The target is an X8 domain-containing protein.

Target sequence: MANKAALALPLWLLLLSFTSETLLMVHGQEQKTWCVAKPSTEAAALQGILDYACSQVDCSIMEKGCPCSLPDNLINRASIAMNLYYQANGRNRWNCIFRNSALVVVTDPSYGKCIYA

Starting antibody Fv, with its heavy and light chains each numbered sequentially: VH: QVQLVESGGGVVRPGRSLRLSCAASGFTFSDYDMNWVRQAPGKGLEWVAYIDSFINSKYYRDSVKGRFTISRDDSKNTLYLQMNSLRTEDTAVYYCARTPTTGFNPSDNDLAMDVWGLGTTVTVSS VL: DIVMTQSPLSLSVTPGEPASISCRSSQSPDPDVLEFYVDWYLQKPGHSPQLLIYLDDFRASGVPDRFSGSGSGTEYTLKISRVEAEDVGVYYCMQNSDYPYTFGQGTKLEIK

Predicted complex (target, then binder):
């Protein structure tokens, strides 16, 4: 009921149901952040990160013809992949370590039609 | 049981060389990045060099770059520091320290030096 | 290089009382980059350093819960809620967000 009814509930009931305790559970964090690759990261590390992240989350946004397929270089692809992983795991700061190859940023890194998760 | 033991320290004149070793036991050495940290007599801690466990990327503080070489031999569970062109300001106790890694998994402990060796003393004097 | 400045450099504490050590970085974080990571180490007299706190506020294995870390931006703090005799030694903060990694100059804690 709550899972299906939550999609159908009026907005004001959602607001009443999401007091301070419920609001923390729904949002998890106050400010949106992203996880992106450090510019200096070596290619072997970027490849390892890309392979790992895409084994854990759906990386289809980078498939040919999709908005994040270009530019087709390793740092761009790894950066998108690590962020997909970071977002899927609730944006905890430990989900953006990647052997000191990543940065947590507060400015949306999206570009062109590629919208970061 | 987890242990790091440094050796190779000694007293040498300026301009000479020393090679430090750090023997690791009680853990899978190849799962850890490694550091050298030094402490001059009566002074604080100073990071010297770092080598990762995956592609052996190496990082140095500027004052030792070009003179010191960090390396590792995972088959011998041993970390090395080759110190050439030694100067009096290199006089210190040298510690090795490990940094946990989980390969390419994100990890909250990838950056911390969680286990340190006992140290080996290097004295560079005329 | 990022300079880490500790305050105070020496601290004398009555057993059972709290202690607080601060660590300030010489660089403001890039306004686009949220996180700057600080670890805390203790070097007891005659011993090697040992890790206390990592990633600003996680306690290392075996570290008592009277130790806590906090901070953001350029200011980071280690707190000891009740100092015990075994806590004597020199405390170092260290940043590991950018090479070269750099330590603070140390804070010596003594029992009054």
């Amino acid at each position: 009921m709550a899972n299906k009814a939550a999609l159908a509930l009026p907005l004001w009931l959602l607001l009443l149901s999401f007091t301070s305790e419920t609001l923390l559970m729904v949002h998890g964090q106050e400010q949106k952040t992203w996880c992106v690759a450090k510019p200096s990261t070596e290619a072997a590390a970027l490849q390892g990160i890309l392979d790992y992240a895409c084994s854990q989350v759906d990386c289809s946004i980078m498939e040919k013809g999709c908005p994040c397929s270009l530019p087709d270089n390793l740092i761009n692809r790894a950066s998108i992949a690590m962020n997909l992983y970071y977002q899927a795991n609730g944006r905890n700061r430990w989900n953006c370590i990647f052997r000191n190859s990543a940065l947590v940023v507060v400015t949306d890194p999206s570009y062109g039609k590629c919208i970061y998760a | 049981q987890v242990q790091l033991v440094e050796s190779g320290g000694g007293v040498v004149r300026p301009g000479r060389s020393l090679r430090l070793s750090c023997a690791a036991s009680g853990f899978t050495f190849s799962d850890y990045d490694m550091n050298w940290v030094r402490q001059a007599p009566g002074k604080g801690l100073e990071w010297v060099a770092y080598i990762d466990s995956f592609i052996n990327s190496k990082y140095y503080r500027d004052s030792v770059k070009g003179r010191f070489t960090i390396s590792r031999d995972d088959s011998k569970n041993t970390l090395y520091l080759q110190m050439n062109s030694l100067r009096t300001e290199d006089t210190a106790v040298y510690y090795c320290a490990r940094t946990p890694t989980t390969g390419f998994n994100p990890s909250d402990n990838d950056l911390a030096m969680d286990v340190w060796g006992l140290g080996t003393t290097v004295t560079v004097s005329s | 290089d990022i300079v880490m400045t500790q305050s105070p450099l020496s601290l004398s504490v009555t057993p059972g009382e709290p202690a607080s050590i601060s660590c300030r970085s010489s660089q403001s974080p890039d306004p686009d980059v949220l996180e700057f990571y600080v670890d805390w180490y203790l070097q007891k007299p005659g011993h090697s350093p040992q890790l206390l706190i990592y990633l600003d506020d996680f306690r290392a294995s075996g570290v008592p819960d009277r130790f806590s870390g906090s901070g953001s931006g350029t200011e980071y703090t280690l707190k000891i809620s009740r100092v015990e005799a075994e806590d004597v030694g020199v405390y170092y903060c260290m940043q590991n967000s950018d090479y070269p990694y750099t330590f603070g100059q140390g804070t010596k804690l003594e029992i009054k």

Every structure and outcome here reflects a prediction of the interface, not a laboratory measurement.

## Step 1: heavy Asn105→Phe

Heavy Asn105→Phe appears detrimental to predicted binding. In the parent sequence, this CDR-H3 asparagine lies against target Tyr52 and hydrogen-bonds to it. Phenylalanine is bulkier and has no polar group to make that bond, which may explain the decline. The variant cannot be placed reliably on the target, so its contacts are unknown. Asparagine stays.

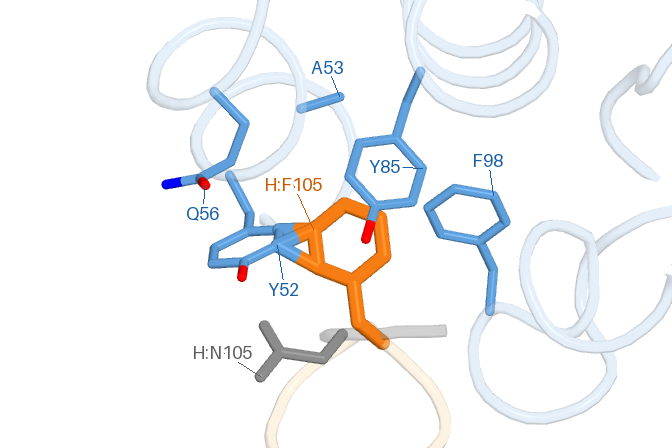
Heavy Asn105→Phe near target Tyr52, Tyr85 and Phe98, with the old side chain gray, the new one orange and target residues blue. These views use one predicted model apiece and draw its polar contacts as dashes; some don't hold up in repeat predictions, and the text doesn't count them.

## Step 2: heavy Phe54→Leu

Applied to the parent sequence, heavy Phe54→Leu is predicted to favor binding. The CDR-H2 phenylalanine only grazes target Ala44, Ala45 and Arg99, whereas leucine settles against Arg99. That arginine also gains a salt bridge with heavy Asp52 and, through its backbone, a hydrogen bond with heavy Asn109, although heavy Thr101 and Asp108 lose some packing. The smaller, branched side chain may fit better beside the arginine. Leucine joins the parent sequence.

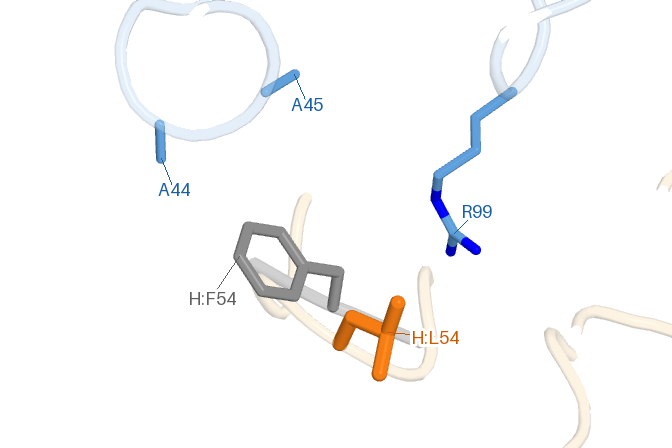
Heavy Phe54→Leu with target Ala44, Ala45 and Arg99.

## Step 3: heavy Phe104→Asp + light Asp32→Leu

In the presence of heavy Phe104→Asp + light Asp32→Leu, modelled binding appears greatly diminished. Heavy Phe104 in CDR-H3 normally rests on target Gly48, Ile49, Tyr52 and Arg99. Light Asp32 in CDR-L1 pairs with the backbone of target Val106 and hydrogen-bonds to Thr107.

The variant has no dependable binding geometry. Placing a charge on a largely nonpolar patch and removing a polar contact could both hurt, and this step cannot separate them. Neither change is kept.

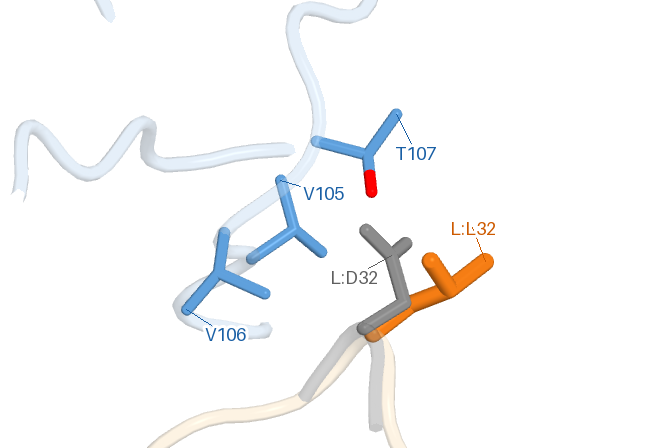
Light Asp32→Leu with target Val105, Val106 and Thr107.

## Step 4: heavy Ser57→His

Taken alone, the heavy Ser57→His variant may well bind less tightly than the parent sequence, according to the prediction. Both CDR-H2 residues hydrogen-bond to target Glu42, and histidine also leans against it. Other contacts shift both ways: target Arg99 gains a hydrogen bond from heavy Ser53 but loses its salt bridge with heavy Asp52, and heavy Phe104 trades target Tyr52 for Ala45. Accommodating the ring may disturb the wider fit, and serine stays.

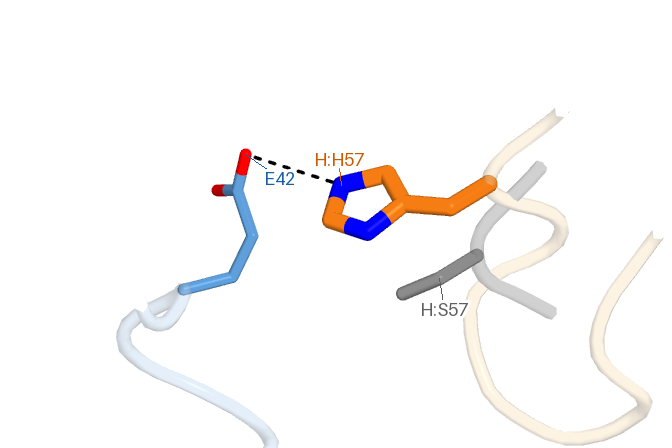
Heavy Ser57→His beside target Glu42.

## Step 5: light Asp32→Leu

The computed verdict on light Asp32→Leu by itself is worsened binding. The backbone hydrogen bond with target Val106 survives, but both the hydrogen bond and the packing with target Thr107 disappear. New contact between light Tyr37 and target Arg93 does not make up the difference. A bulky hydrophobic side chain seems poorly suited to this polar spot, and the change is dropped.

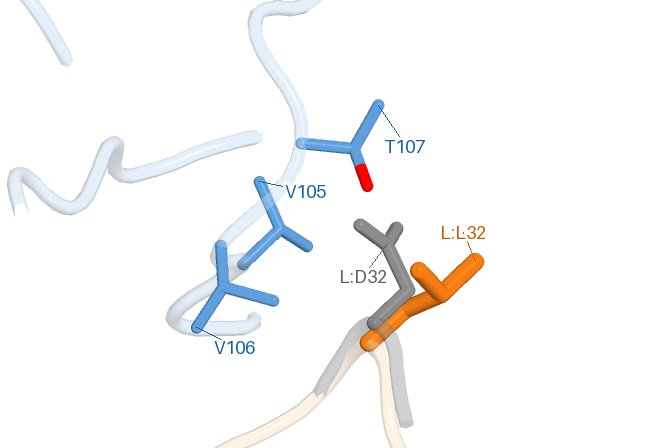
Light Asp32→Leu alongside target Val105, Val106 and Thr107.

## Step 6: light Val33→Ser

Light Val33→Ser appears detrimental to binding in the prediction. This CDR-L1 valine sits against Leu103 on a target strand. Serine exchanges that contact for a hydrogen bond to the backbone of target Val104, while heavy Asn109 loses its bond to target Arg99. Nonpolar packing is probably worth more here than the added polar bond. Valine remains.

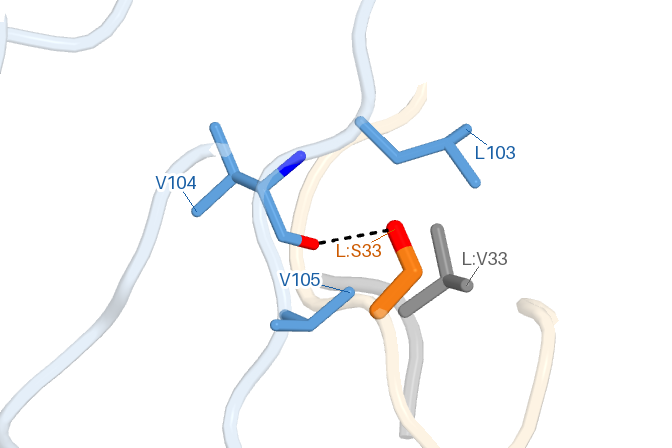
Light Val33→Ser with target Leu103, Val104 and Val105.

## Step 7: heavy Gly103→Asp + light Leu34→Ser

Applied to the parent sequence, heavy Gly103→Asp + light Leu34→Ser is expected to disfavor binding. Both positions keep their backbone hydrogen bonds, heavy 103 in CDR-H3 to target Arg99 and light 34 in CDR-L1 to target Val104. Serine, however, gives up leucine's packing against target Val104 and Val106, and light Glu35 also slips off Val104. Uncovering these valines is a plausible cost, though the new aspartate could contribute too. Both changes are set aside.

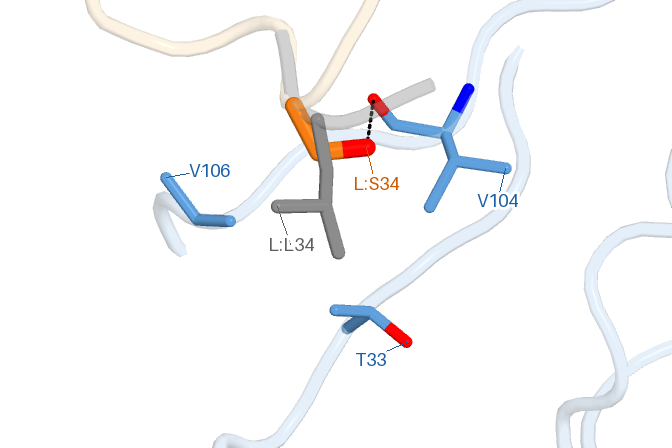
Light Leu34→Ser with target Thr33, Val104 and Val106.

## Step 8: heavy Ile55→Tyr

As modelled, the heavy Ile55→Tyr variant may well bind less tightly than the parent sequence. The CDR-H2 isoleucine touches Ala44 and Ala45 on a target helix. Tyrosine keeps both contacts and adds a hydrogen bond to the Ala44 backbone. Target Arg99 gains contacts too, but heavy Asn105 and Pro106 lose their packing against target Tyr52, and Pro106 also leaves target Phe98. The larger ring may shift how CDR-H3 is seated. Isoleucine stays.

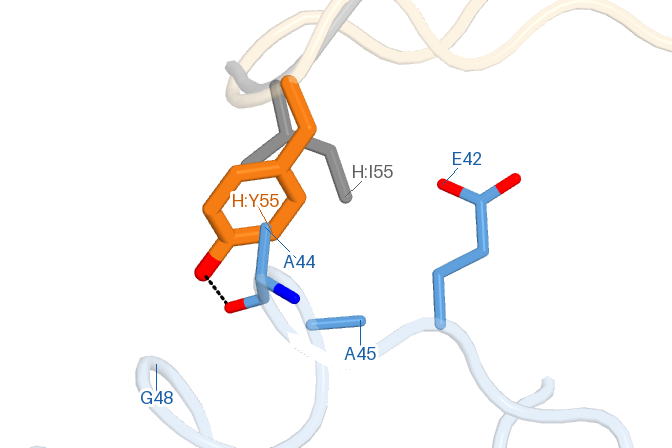
Heavy Ile55→Tyr with target Glu42, Ala44, Ala45 and Gly48.

## Step 9: light Pro31→Met

For light Pro31→Met, the predicted verdict is weaker binding. The CDR-L1 proline only brushes target Val106, and methionine finds no lasting contact. Elsewhere, light Glu35 loses target Val104 and heavy Asn109 loses target Arg99, while heavy Phe104 gains target Ala45. Direct contacts explain little, so proline's rigidity may be helping to shape the loop. It is retained.

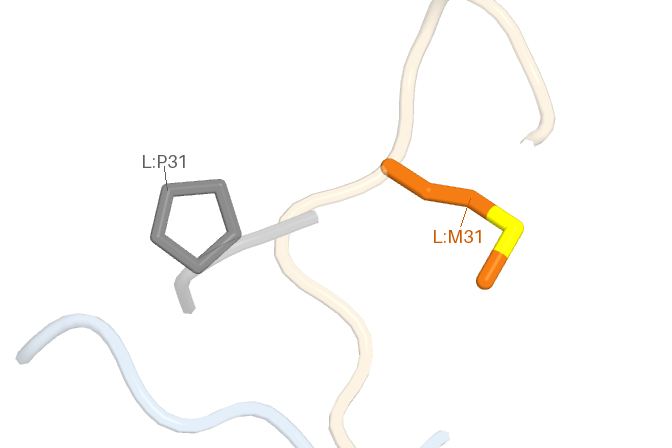
Light Pro31→Met, with the old binder laid onto the new pose and no target residue near enough to draw.

## Step 10: light Asp98→Glu

Light Asp98→Glu appears inconsequential for predicted binding. The CDR-L3 aspartate makes only marginal contact with target Lys38, and glutamate holds no consistent contact at all. Lengthening a loosely engaged side chain while keeping its charge probably alters little. The parent sequence keeps aspartate.

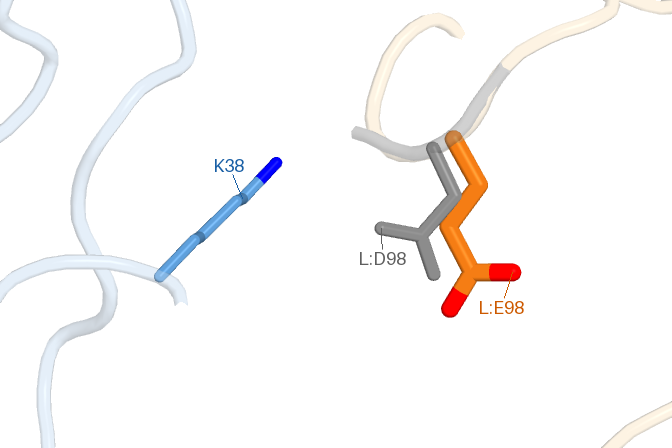
Light Asp98→Glu near target Lys38.

## Step 11: light Tyr37→Val

Applied to the parent sequence, light Tyr37→Val disfavors computed binding. The CDR-L1 tyrosine lightly touches target Arg93, Ile97 and Val104. The shorter valine reaches none of them consistently, and light Glu35 loses its packing against target Val104. The ring may support its neighbours more than its own faint contacts suggest. Tyrosine stays.

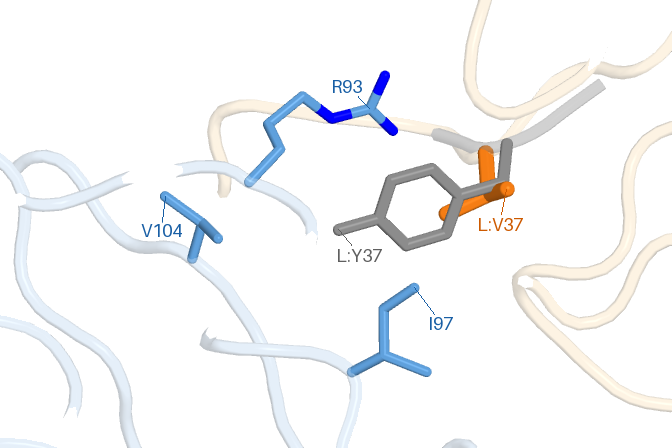
Light Tyr37→Val with target Arg93, Ile97 and Val104.

## Step 12: heavy Ser107→Gly + light Asp32→Gly

In the presence of heavy Ser107→Gly + light Asp32→Gly, predicted binding appears unaffected. Heavy Ser107 in CDR-H3 skims target Tyr85, Trp94 and Asn95, and glycine skims only Asn95. Light Gly32 keeps the backbone bond with target Val106 but loses Thr107, while light Glu35 comes away from target Arg93 and Val104.

These losses do not explain the even result. Glycine may be better tolerated than leucine at light 32, or the heavy change may offset a cost. Neither is carried forward.

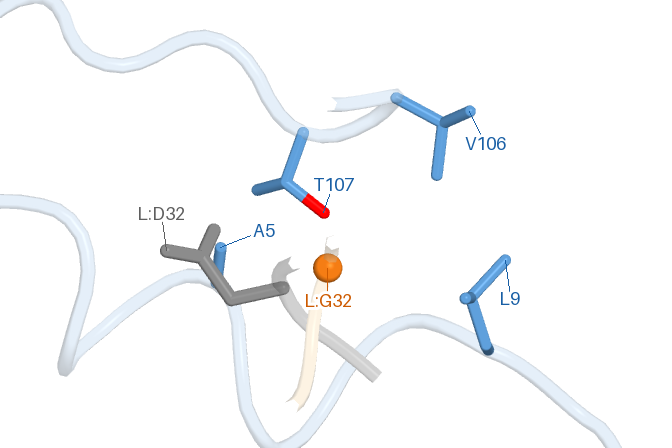
Light Asp32→Gly with target Ala5, Leu9, Val106 and Thr107, the old binder laid onto the new pose.

## Step 13: heavy Phe104→Ser

Taken alone, the heavy Phe104→Ser variant is predicted to bind far less tightly than the parent sequence. Phenylalanine spans target Gly48, Ile49, Tyr52 and Arg99, and with serine no trustworthy arrangement of the complex emerges. This echoes step 3, now without a second change, and suggests that a small polar residue cannot replace the ring's broad nonpolar surface. Serine is rejected.

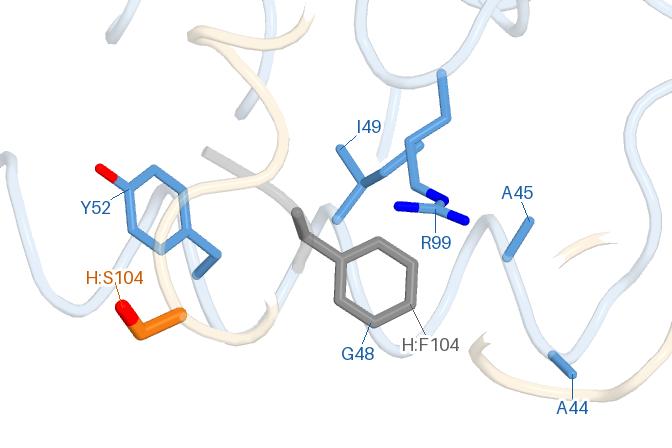
Heavy Phe104→Ser with target Gly48, Ile49, Tyr52 and Arg99, the variant laid onto the earlier design's pose.

## Step 14: heavy Phe104→Trp

The heavy Phe104→Trp variant may well bind more tightly than the parent sequence, according to the prediction. Tryptophan keeps the contacts with target Gly48, Ile49, Tyr52 and Arg99 and extends to Ala45. Heavy Ile55 gains packing against target Glu42, as does heavy Thr101 against target Arg99, though heavy Asn109 loses its hydrogen bond. Having no side chain, target Gly48 probably leaves a shallow hollow on the helix that the larger ring covers more fully. Tryptophan enters the parent sequence.

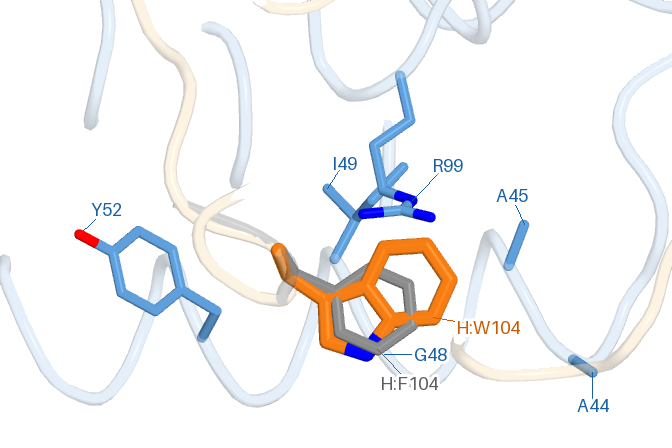
Heavy Phe104→Trp with target Ala45, Gly48, Ile49, Tyr52 and Arg99.

## Step 15: heavy Asp108→Pro + light Glu35→Asn

The computed verdict on heavy Asp108→Pro + light Glu35→Asn is improved binding. In CDR-H3, proline rests against target Trp94 as aspartate does, but offers a nonpolar ring in place of a charge. In CDR-L1, glutamate lies against target Arg93 and Val104, whereas asparagine contacts Leu103 and Val104 and hydrogen-bonds to the backbone of target Ala102 and Val104. Light Leu55 gains packing against target Arg93.

An amide can both donate and accept hydrogen bonds, which may suit the strand, but neither change is tested alone. Both are kept.

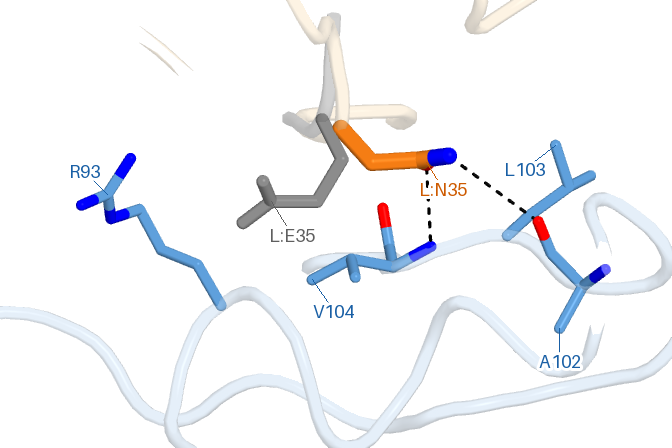
Light Glu35→Asn with target Arg93, Ala102, Leu103 and Val104.

## The resulting design

The best design carries heavy Phe54→Leu + heavy Phe104→Trp + heavy Asp108→Pro + light Glu35→Asn. Its interface is confidently modelled, and its predicted binding is far better than that of the starting Fv.

Final sequence: VH: QVQLVESGGGVVRPGRSLRLSCAASGFTFSDYDMNWVRQAPGKGLEWVAYIDSLINSKYYRDSVKGRFTISRDDSKNTLYLQMNSLRTEDTAVYYCARTPTTGWNPSPNDLAMDVWGLGTTVTVSS VL: DIVMTQSPLSLSVTPGEPASISCRSSQSPDPDVLNFYVDWYLQKPGHSPQLLIYLDDFRASGVPDRFSGSGSGTEYTLKISRVEAEDVGVYYCMQNSDYPYTFGQGTKLEIK

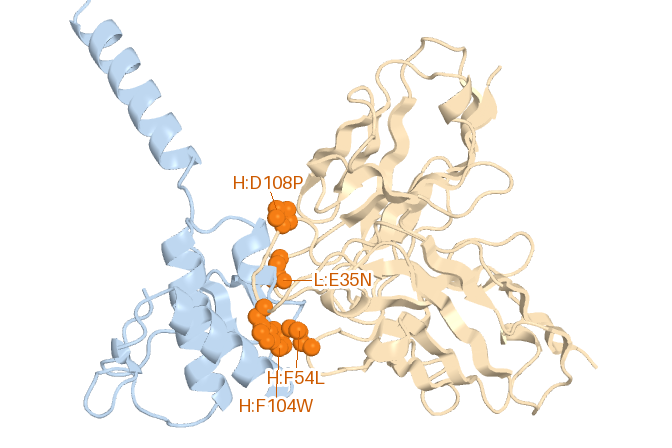
The whole final complex, with the target pale blue, the binder pale orange and side chains that differ from the start as orange spheres.

## What this target wants

The predictions favor a large aromatic residue at heavy 104, covering the target helix from Ala45 to Tyr52. Tryptophan does best, and both variants with a small polar residue there fare far worse. Next to it, heavy Asn105 offers hydrogen bonds to target Tyr52 and Tyr85. Around target Glu42, Ala44 and Arg99, heavy Leu54, Ile55 and Ser57 are each preferred to the ring-bearing alternative tried, while heavy Asp33, never varied, supplies a salt bridge to Arg99.

Along the target strand, the predictions favor backbone pairing by light 32 and 34, with hydrophobic cover from light Val33 and probably Leu34. Light Pro31 and Tyr37 are worth keeping despite their sparse contacts, and light Asn35 and heavy Pro108 are supported as a pair.

They argue against leucine at light 32, against replacing nonpolar contacts with serine, and against added bulk that gains a local contact while CDR-H3 loses packing against target Tyr52.